Fifteen substitution sets tested on a nanobody against a gamma-glutamylcyclotransferase family protein

The target is a gamma-glutamylcyclotransferase family protein from Rubritalea, and the sequence may be one domain of it.

Target sequence: MFEVFVYGSLRQGASNSFRMAGAELLGPGVVSGRLYRVDWYPGIKLSNDRDDASEVIGEVYRIGDSMMAALDEYEGGEYQKKSVQVRKCENCDQAIVWEYLPATEELELIESGDWMDAESP

The binder is a nanobody, and it begins as this sequence: QVQLQESGGGLVQAGGSLRLSCAASGRTDGIRESGWFRQAPGKEREFVATVLELSGFIVYADFVKGRFTLSRDNAKNMVYLQMNSLKPEDTAVYYCGAIAYYPESGRLRKREYWGQGTQVTVSS

Here is the predicted structure of the unmutated complex.
């Protein structure tokens, strides 16, 4: 079993939330980083900088091996799995997140850190 | 770029069956996922079923409840939706959709592609 932090298209109410069907929702949480609009989906850049207080809002799920493999395939080569500290989550303090690998300088920063505020209709 | 063409829609009585087909053409080597969505009049487009290309992992919407079966023929770039035990509430335009990855300016980007849709009408 794995704990995963989802912050974009997989979130409850987002366009691809159906992929999380059957996973155990552990609750909301936040991760240090910045959220960018890649296209119809976002990408996070994780932050180690103590001076950067930016947060990305998401949800933590517990998933099995088969769902982990399916989500890896869905996320694809633009992302890399990383272990992160999760704050403001009652049932989890650490999770795996798919961090966006390409450069973000030309991408729109989502200042709220919340994809649900920025998701295209 | 990918083009998707649905076929197999039509009028059927409740309890009947239809088989929808989706033919993919163009740069099909980039396709990583294919599936079906539907849209009834006045409603938002609704997920029906998808299959991931590499693993073959399939997800169905809860309302399917075993009535629909998604299958594929990769040699022909075809995806099928066998719909059994049809109900009037299944009446909708059914869209074939695909997610594909293509390099663009040194990046891979997920692109969504949609067909024009095929009408399924289930009479009571």
């Amino acid at each position: 079993m794995f704990e995963v932090f989802v912050y974009g298209s997989l979130r409850q109410g987002a366009s691809n939330s159906f992929r999380m069907a059957g996973a155990e929702l552990l609750g909301p949480g936040v991760v240090s980083g910045r959220l960018y609009r890649v296209d119809w989906y976002p990408g996070i850049k994780l932050s180690n900088d103590r001076d950067d207080a930016s947060e990305v809002i998401g949800e933590v799920y517990r998933i099995g091996d088969s769902m982990m493999a399916a989500l890896d395939e869905y996320e694809g080569g633009e992302y890399q799995k990383k272990s992160v500290q999760v704050r403001k989550c009652e049932n989890c303090d650490q999770a795996i997140v798919w961090e966006y690998l390409p450069a973000t300088e030309e991408l729109e920063l989502i200042e709220s850190g919340d994809w649900m505020d920025a998701e295209s209709p | 770029q990918v083009q998707l063409q649905e076929s197999g829609g039509g009028l059927v009585q409740a309890g009947g069956s239809l088989r929808l087909s989706c033919a993919a053409s163009g740069r099909t080597d980039g396709i990583r996922e294919s599936g079906w969505f539907r849209q009834a009049p006045g409603k938002e487009r609704e997920f029906v079923a998808t299959v991931l290309e590499l693993s073959g992992f399939i997800v169905y919407a809860d309302f399917v409840k075993g009535r629909f079966t998604l299958s594929r023929d990769n040699a022909k770039n075809m995806v099928y939706l066998q719909m059994n035990s049809l109900k009037p509430e299944d009446t909708a335009v059914y869209y074939c959709g695909a997610i594909a990855y293509y390099p663009e300016s040194g990046r891979l980007r997920k692109r969504e592609y949609w067909g024009q849709g095929t009408q399924v009408t289930v009479s009571s």

Every structure and every outcome described here is computed, and nobody has measured whether any of these designs binds.

The first variant combines L52H, R107T and R109Q. In the starting design, L52 sits in CDR2 and packs on A70 and E73 of a target helix. R107 and R109 are both in CDR3: R107 lies near the target's Y100, P102 and A103 with little real contact, and R109 packs on V38 in a target loop. Predicted binding is far weaker, so the starting design remains the incumbent. The model finds no placement it can trust, so there are no new contacts to read. One plausible factor is that histidine is more polar than leucine and suits A70 less well, but the three substitutions cannot be separated.

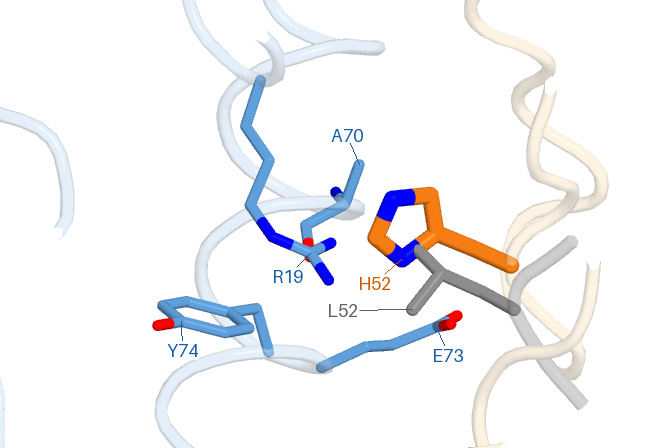
L52H in close-up, with the old side chain gray, the new one orange, and the target's R19, A70, E73 and Y74 blue. These views use one predicted model apiece and draw its polar contacts as dashes; a bond that most other predictions lack is treated as absent in the text.

Next come S55D, R107Y and L108M. S55, in CDR2, hydrogen-bonds to the target's E73 through both its backbone and its side chain. R107 is as before, and its CDR3 neighbor L108 only grazes E78 on the target. Predicted binding is weaker, though not drastically, and the incumbent stands. Again the model gives no dependable pose. The likeliest problem is S55D, which would set one negative charge against another at E73, though that remains an inference.

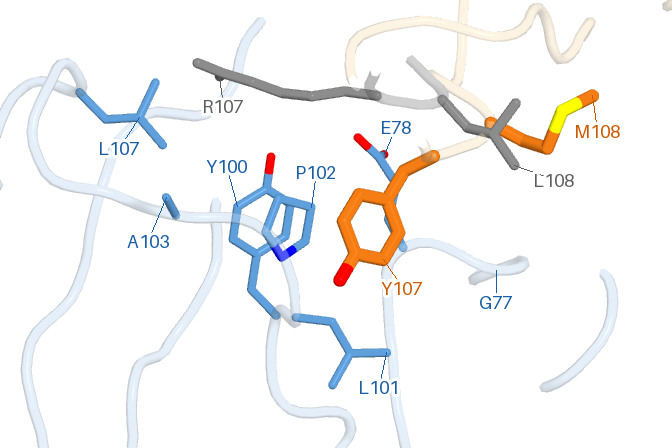
R107Y and L108M in close-up, with the target's G77, E78, Y100, L101, P102, A103 and L107.

The third variant carries F57Y and Y101R. F57, at the end of CDR2, packs on the target's A70. Y101, in CDR3, uses its side chain to hydrogen-bond to the backbone of Y74 and E75, and it also packs on G76. Predicted binding is stronger, and this variant becomes the incumbent. Y57 still packs on A70 and now reaches S66 as well, while R101 keeps the hydrogen bonds to the backbone of Y74 and E75. Elsewhere, framework residue F37 begins to pack on the target's F18, and R109 no longer packs on V38. Tyrosine offers an aromatic ring plus a polar group, which may suit a patch holding both alanine and serine, but the gain belongs to the pair.

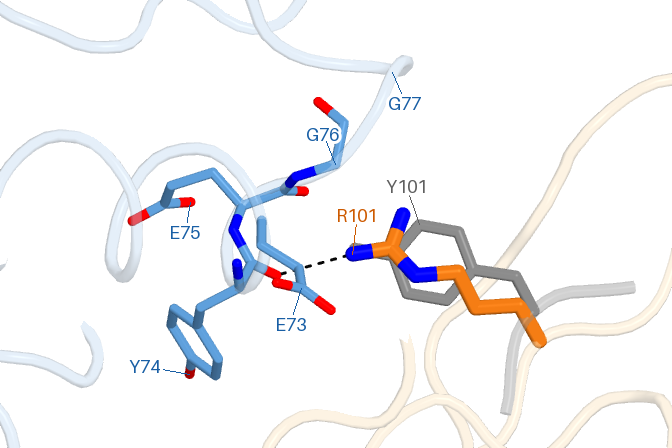
Y101R in close-up, with the target's E73, Y74, E75, G76 and G77.

From that incumbent, the next variant takes Y57F, R101K and K110F. The first reverses a change just made, and the second keeps a positive charge at 101. K110, in CDR3, does a great deal: its backbone hydrogen-bonds to the target's W40 and Y41, its side chain packs on W40, Y41 and E75 and hydrogen-bonds to the backbone of Y74, and it forms a salt bridge with E75. Predicted binding drops sharply, and the incumbent is kept. No reliable pose emerges. Phenylalanine has no charge to offer E75, which probably matters, although the other two substitutions may contribute.

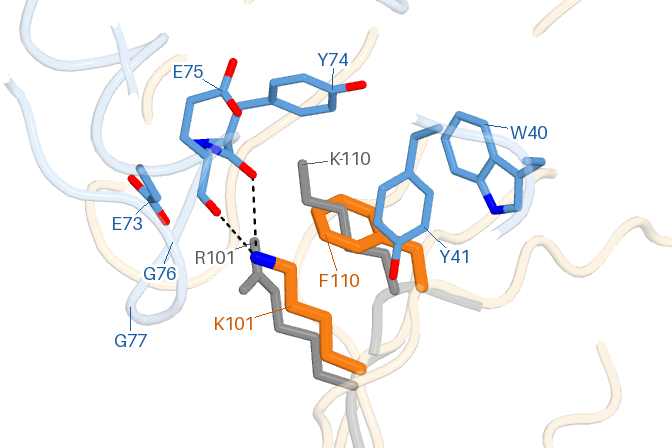
K110F and R101K in close-up, with the target's W40, Y41, E73, Y74, E75, G76 and G77.

Now R109G and K110N, side by side in CDR3. In the incumbent, R109's side chain hydrogen-bonds to the backbone of V38, and K110 holds W40, Y41, Y74 and E75 as just described. The result is much weaker predicted binding, and the incumbent does not change. The whole pose shifts, and neither new residue keeps a steady contact with the target. I99 and E112 lose their packing on W40, and R101 loses its hydrogen bond to the backbone of Y74. Asparagine is polar but uncharged, so the salt bridge with E75 cannot form; glycine at 109 removes a side chain too, so the blame may be shared.

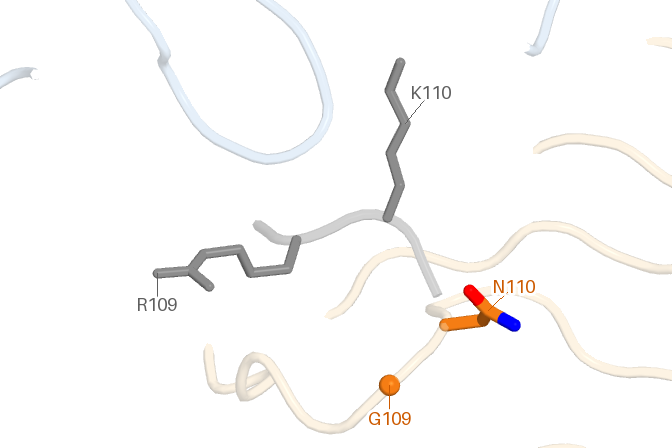
K110N and R109G in close-up, with the old binder laid onto the new pose and no target residue close enough to be drawn.

The sixth variant brings E53F, L54I and E104R. E53, in CDR2, sits near the target's E73 without firm contact. Its neighbor L54 packs on E73 and hydrogen-bonds to it through its backbone. E104, in CDR3, has no steady contact with the target. This time predicted binding is stronger, and all three substitutions are carried forward. The contacts hardly show why: F53 is still only close to E73, I54 keeps what L54 had, R104 touches nothing steadily, and K110 even loses its packing on E75. Removing a negative charge that sat near E73 is a reasonable guess, but no variant isolates it.

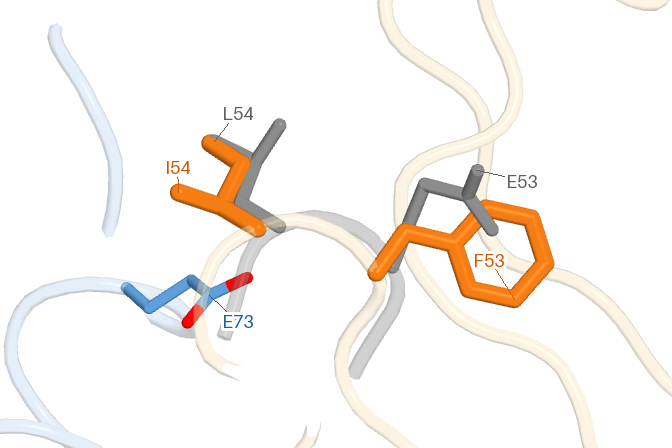
L54I and E53F in close-up, with the target's E73.

On this new incumbent come L52N, F53Q and K110A. L52 still packs on A70 and E73, F53 sits beside E73, and K110 keeps its salt bridge with E75 and its backbone hydrogen bonds to W40 and Y41. Predicted binding is far weaker, and the incumbent holds its place. There is no trustworthy pose to inspect. Alanine strips K110 of its charge and most of its size, while asparagine puts a polar group where leucine packed; either could hurt, and the variant does not say which does.

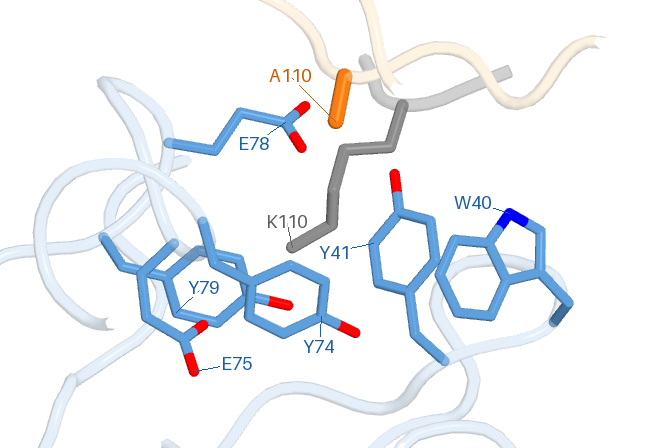
K110A in close-up, with the target's W40, Y41, Y74, E75, E78 and Y79.

S55T and I99L follow. S55 hydrogen-bonds to E73 through backbone and side chain alike, and I99, early in CDR3, packs on W40 and Y74 of the target. Predicted binding is stronger, and the incumbent is replaced. T55 keeps both kinds of hydrogen bond to E73 and adds packing on A69 and E73, which fits a side chain that has the same hydroxyl as serine plus an extra methyl group. L99 keeps Y74 but gives up W40. Y57 now packs on M67 too, and K110 packs on Y74 and E75. The two substitutions arrive together, so the credit is joint.

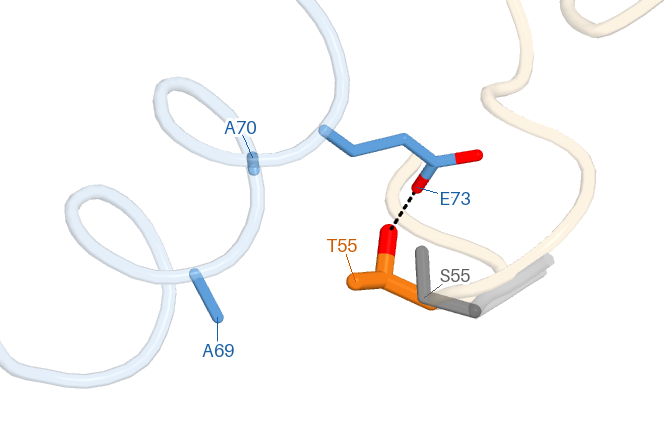
S55T in close-up, with the target's A69, A70 and E73.

The ninth variant pairs Y57M with K110G. Y57 packs on S66, M67 and A70, and K110 is the same busy lysine, salt bridge included. Predicted binding is much weaker, and the incumbent survives. Here the pose can be read. M57 packs only on A70. G110 keeps the backbone hydrogen bonds to W40 and Y41, but everything its side chain did is gone. T55 also loses its packing on E73, and R101 loses a hydrogen bond to the backbone of E73. The backbone bonds at 110 are evidently not enough on their own in this variant, though Y57M may add to the damage.

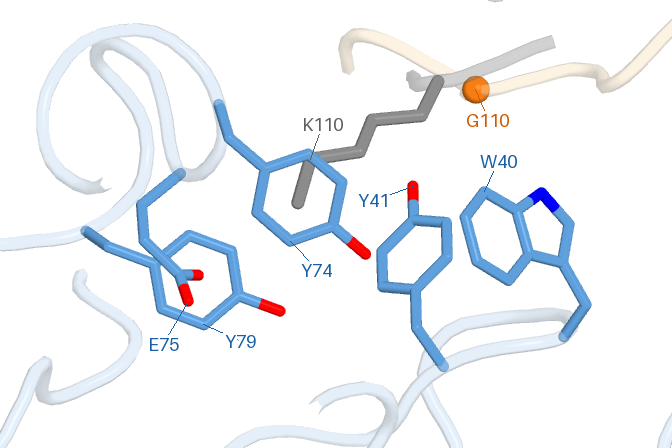
K110G in close-up, with the target's W40, Y41, Y74, E75 and Y79.

Then F53W and Y57H, both in CDR2. F53 now makes a backbone hydrogen bond to E73, and Y57 packs on S66, M67 and A70. Predicted binding is weaker, by a plain rather than a large margin, so the incumbent remains. W53 keeps the backbone bond. H57 hydrogen-bonds to S66 and still packs on A70, but it loses M67. K110 also swaps some of its contacts around Y74 and E75. Histidine's smaller, more polar ring may simply cover the patch less well.

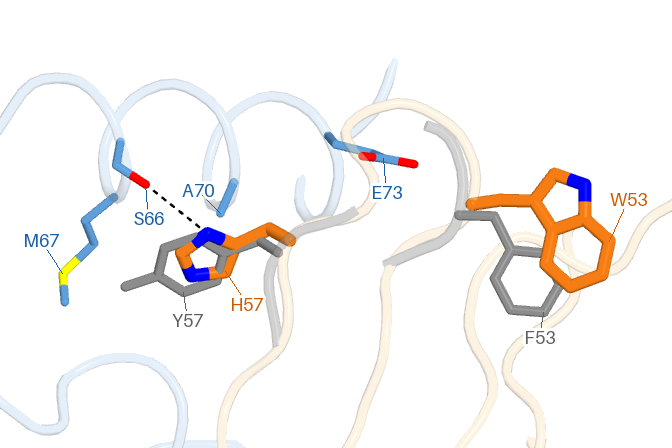
Y57H and F53W in close-up, with the target's S66, M67, A70 and E73.

Another variant takes E33Q, T55R and V59W. E33, in CDR1, forms a salt bridge with R19 on the target. T55 packs on A69 and E73 and hydrogen-bonds to E73, and V59, at the far end of CDR2, packs on F18. Predicted binding falls a long way, and nothing is carried forward. With no dependable pose, the cause stays open. Glutamine cannot keep a salt bridge with R19, and arginine and tryptophan are both much larger than the residues they replace.

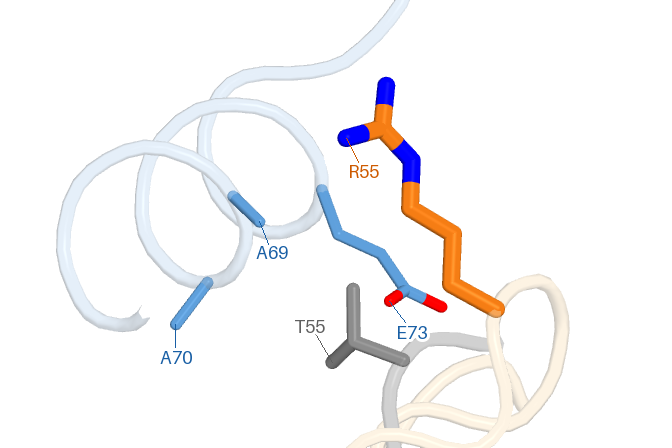
T55R in close-up, with the target's A69, A70 and E73.

E33P, Y57H and R107F are next. E33 again gives up its partner R19, Y57 its packing on S66, M67 and A70, and R107 a side-chain hydrogen bond to the backbone of A103. The outcome is far weaker predicted binding, and the incumbent stays. The pose is again unreliable. Proline, like glutamine, has no charge for R19, and phenylalanine cannot make the hydrogen bond that R107 makes, but the variant does not rank these losses.

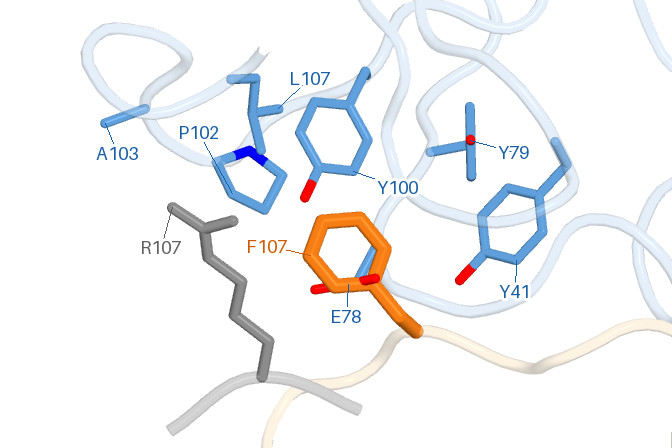
R107F in close-up, with the variant laid onto the earlier design's pose and the target's Y41, E78, Y79, Y100, P102, A103 and L107.

The following variant has F53I, L99D and L108R. F53 makes its backbone hydrogen bond to E73, L99 packs on Y74, and L108 brushes E78. Predicted binding is far weaker, and the incumbent is unchanged. I53 keeps its backbone bond, R108 only lies near Y41 and E78, and D99 has no steady contact at all. The pose shifts, and K110 loses its hold on Y41. A charged aspartate is a poor replacement for a greasy leucine against Y74, which makes L99D the leading suspect, not a proven one.

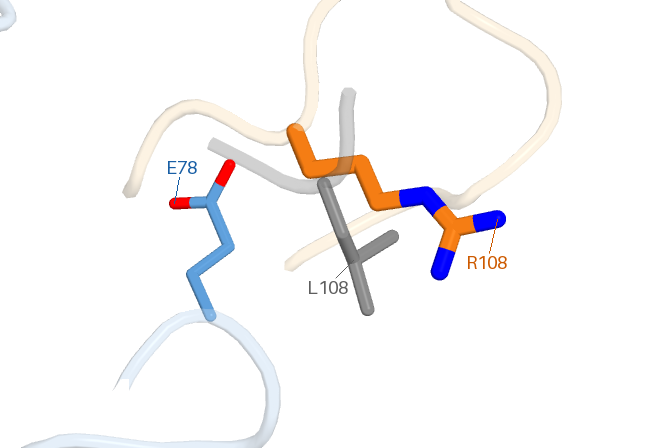
L108R in close-up, with the target's E78.

F53L, I54S and L108Y come next. F53 and I54 both hydrogen-bond to E73 through their backbones, I54 also packs on it, and L108 is still just grazing E78. Predicted binding is again far weaker, and the incumbent stands. L53 has no steady contact, S54 barely reaches E73, and Y108 lies near Y41 and E78 without gripping either. T55 loses its hydrogen bonds to E73 and its packing on A69. New salt bridges appear, from R101 to E73 and from R111 to D39, yet they do not rescue the prediction. Serine's small polar side chain probably packs less well than isoleucine's.

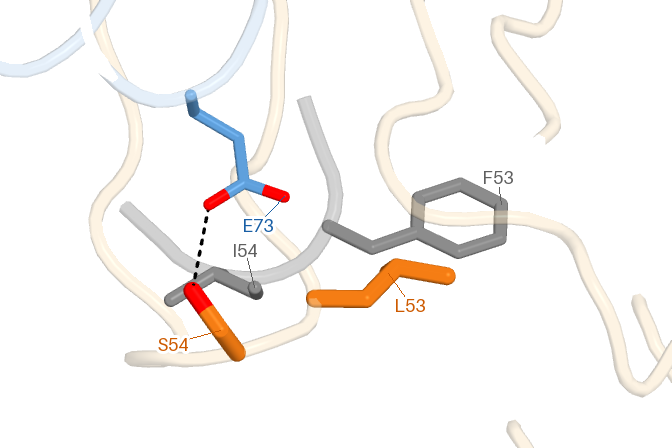
I54S and F53L in close-up, with the target's E73.

The fifteenth variant makes L108I, R109L and E112P, all in CDR3. L108 is near E78, R109 lies loosely among V38, D39, Y41 and E78, and E112 packs on W40. Predicted binding is stronger, and this variant takes over as the incumbent. I108 now packs on E78, L109 packs on D39, and P112 still packs on W40. R107 also packs on the target's L107, while R101 loses its hydrogen bonds to the backbone of E73 and Y74. More nonpolar packing along this loop is a fair reading, but the three changes are not tested apart.

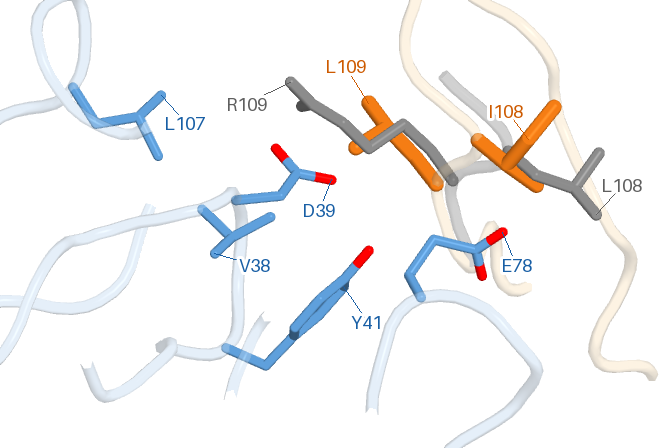
R109L and L108I in close-up, with the target's V38, D39, Y41, E78 and L107.

That variant is the best of the series, and its predicted binding is far stronger than the starting design's. Its sequence is: QVQLQESGGGLVQAGGSLRLSCAASGRTDGIRESGWFRQAPGKEREFVATVLFITGYIVYADFVKGRFTLSRDNAKNMVYLQMNSLKPEDTAVYYCGALARYPRSGRILKRPYWGQGTQVTVSS

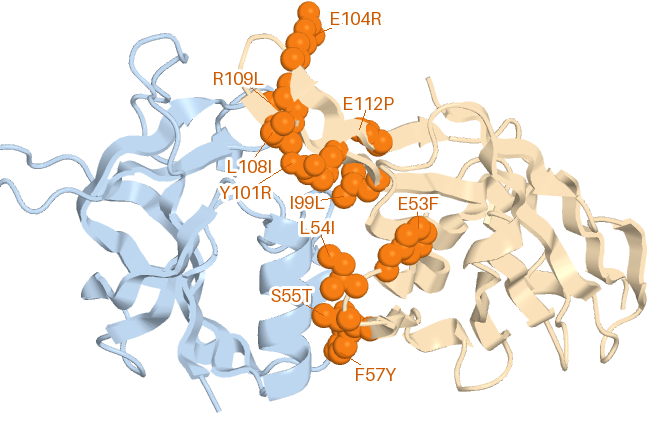
The whole final complex, with the target pale blue, the binder pale orange, and the side chains that differ from the start as orange spheres.

So what do the predictions favor against this target? Above all, a lysine at 110, where a long, positively charged side chain meets E75 and packs among W40, Y41 and Y74. Phenylalanine, asparagine, alanine and glycine all go with large losses there, though always alongside other substitutions. In CDR2, the helix carrying A69, A70 and E73 favors leucine at 52, isoleucine at 54 and threonine at 55, which is small and has a hydroxyl. Aspartate and arginine at 55 both sit in weaker variants. Tyrosine looks best at 57, over S66, M67 and A70; phenylalanine, methionine and histidine appear only in variants that lose ground to it. Phenylalanine at 53 is favored over the glutamate it replaced, and no later replacement there improves the prediction.

Around the edges, E33 is worth keeping for its salt bridge with R19, and F37, F47, T50 and V59 or their like for the greasy surface of F18. In CDR3, the predictions favor leucine at 99 against Y74, arginine at 107 near Y100 and A103, and nonpolar residues at 108, 109 and 112. What to avoid is a negative charge near E73, a charged residue at 99, and any trade that gives up K110. Most of these lessons come from substitutions made together, so they are best treated as leads to test one at a time.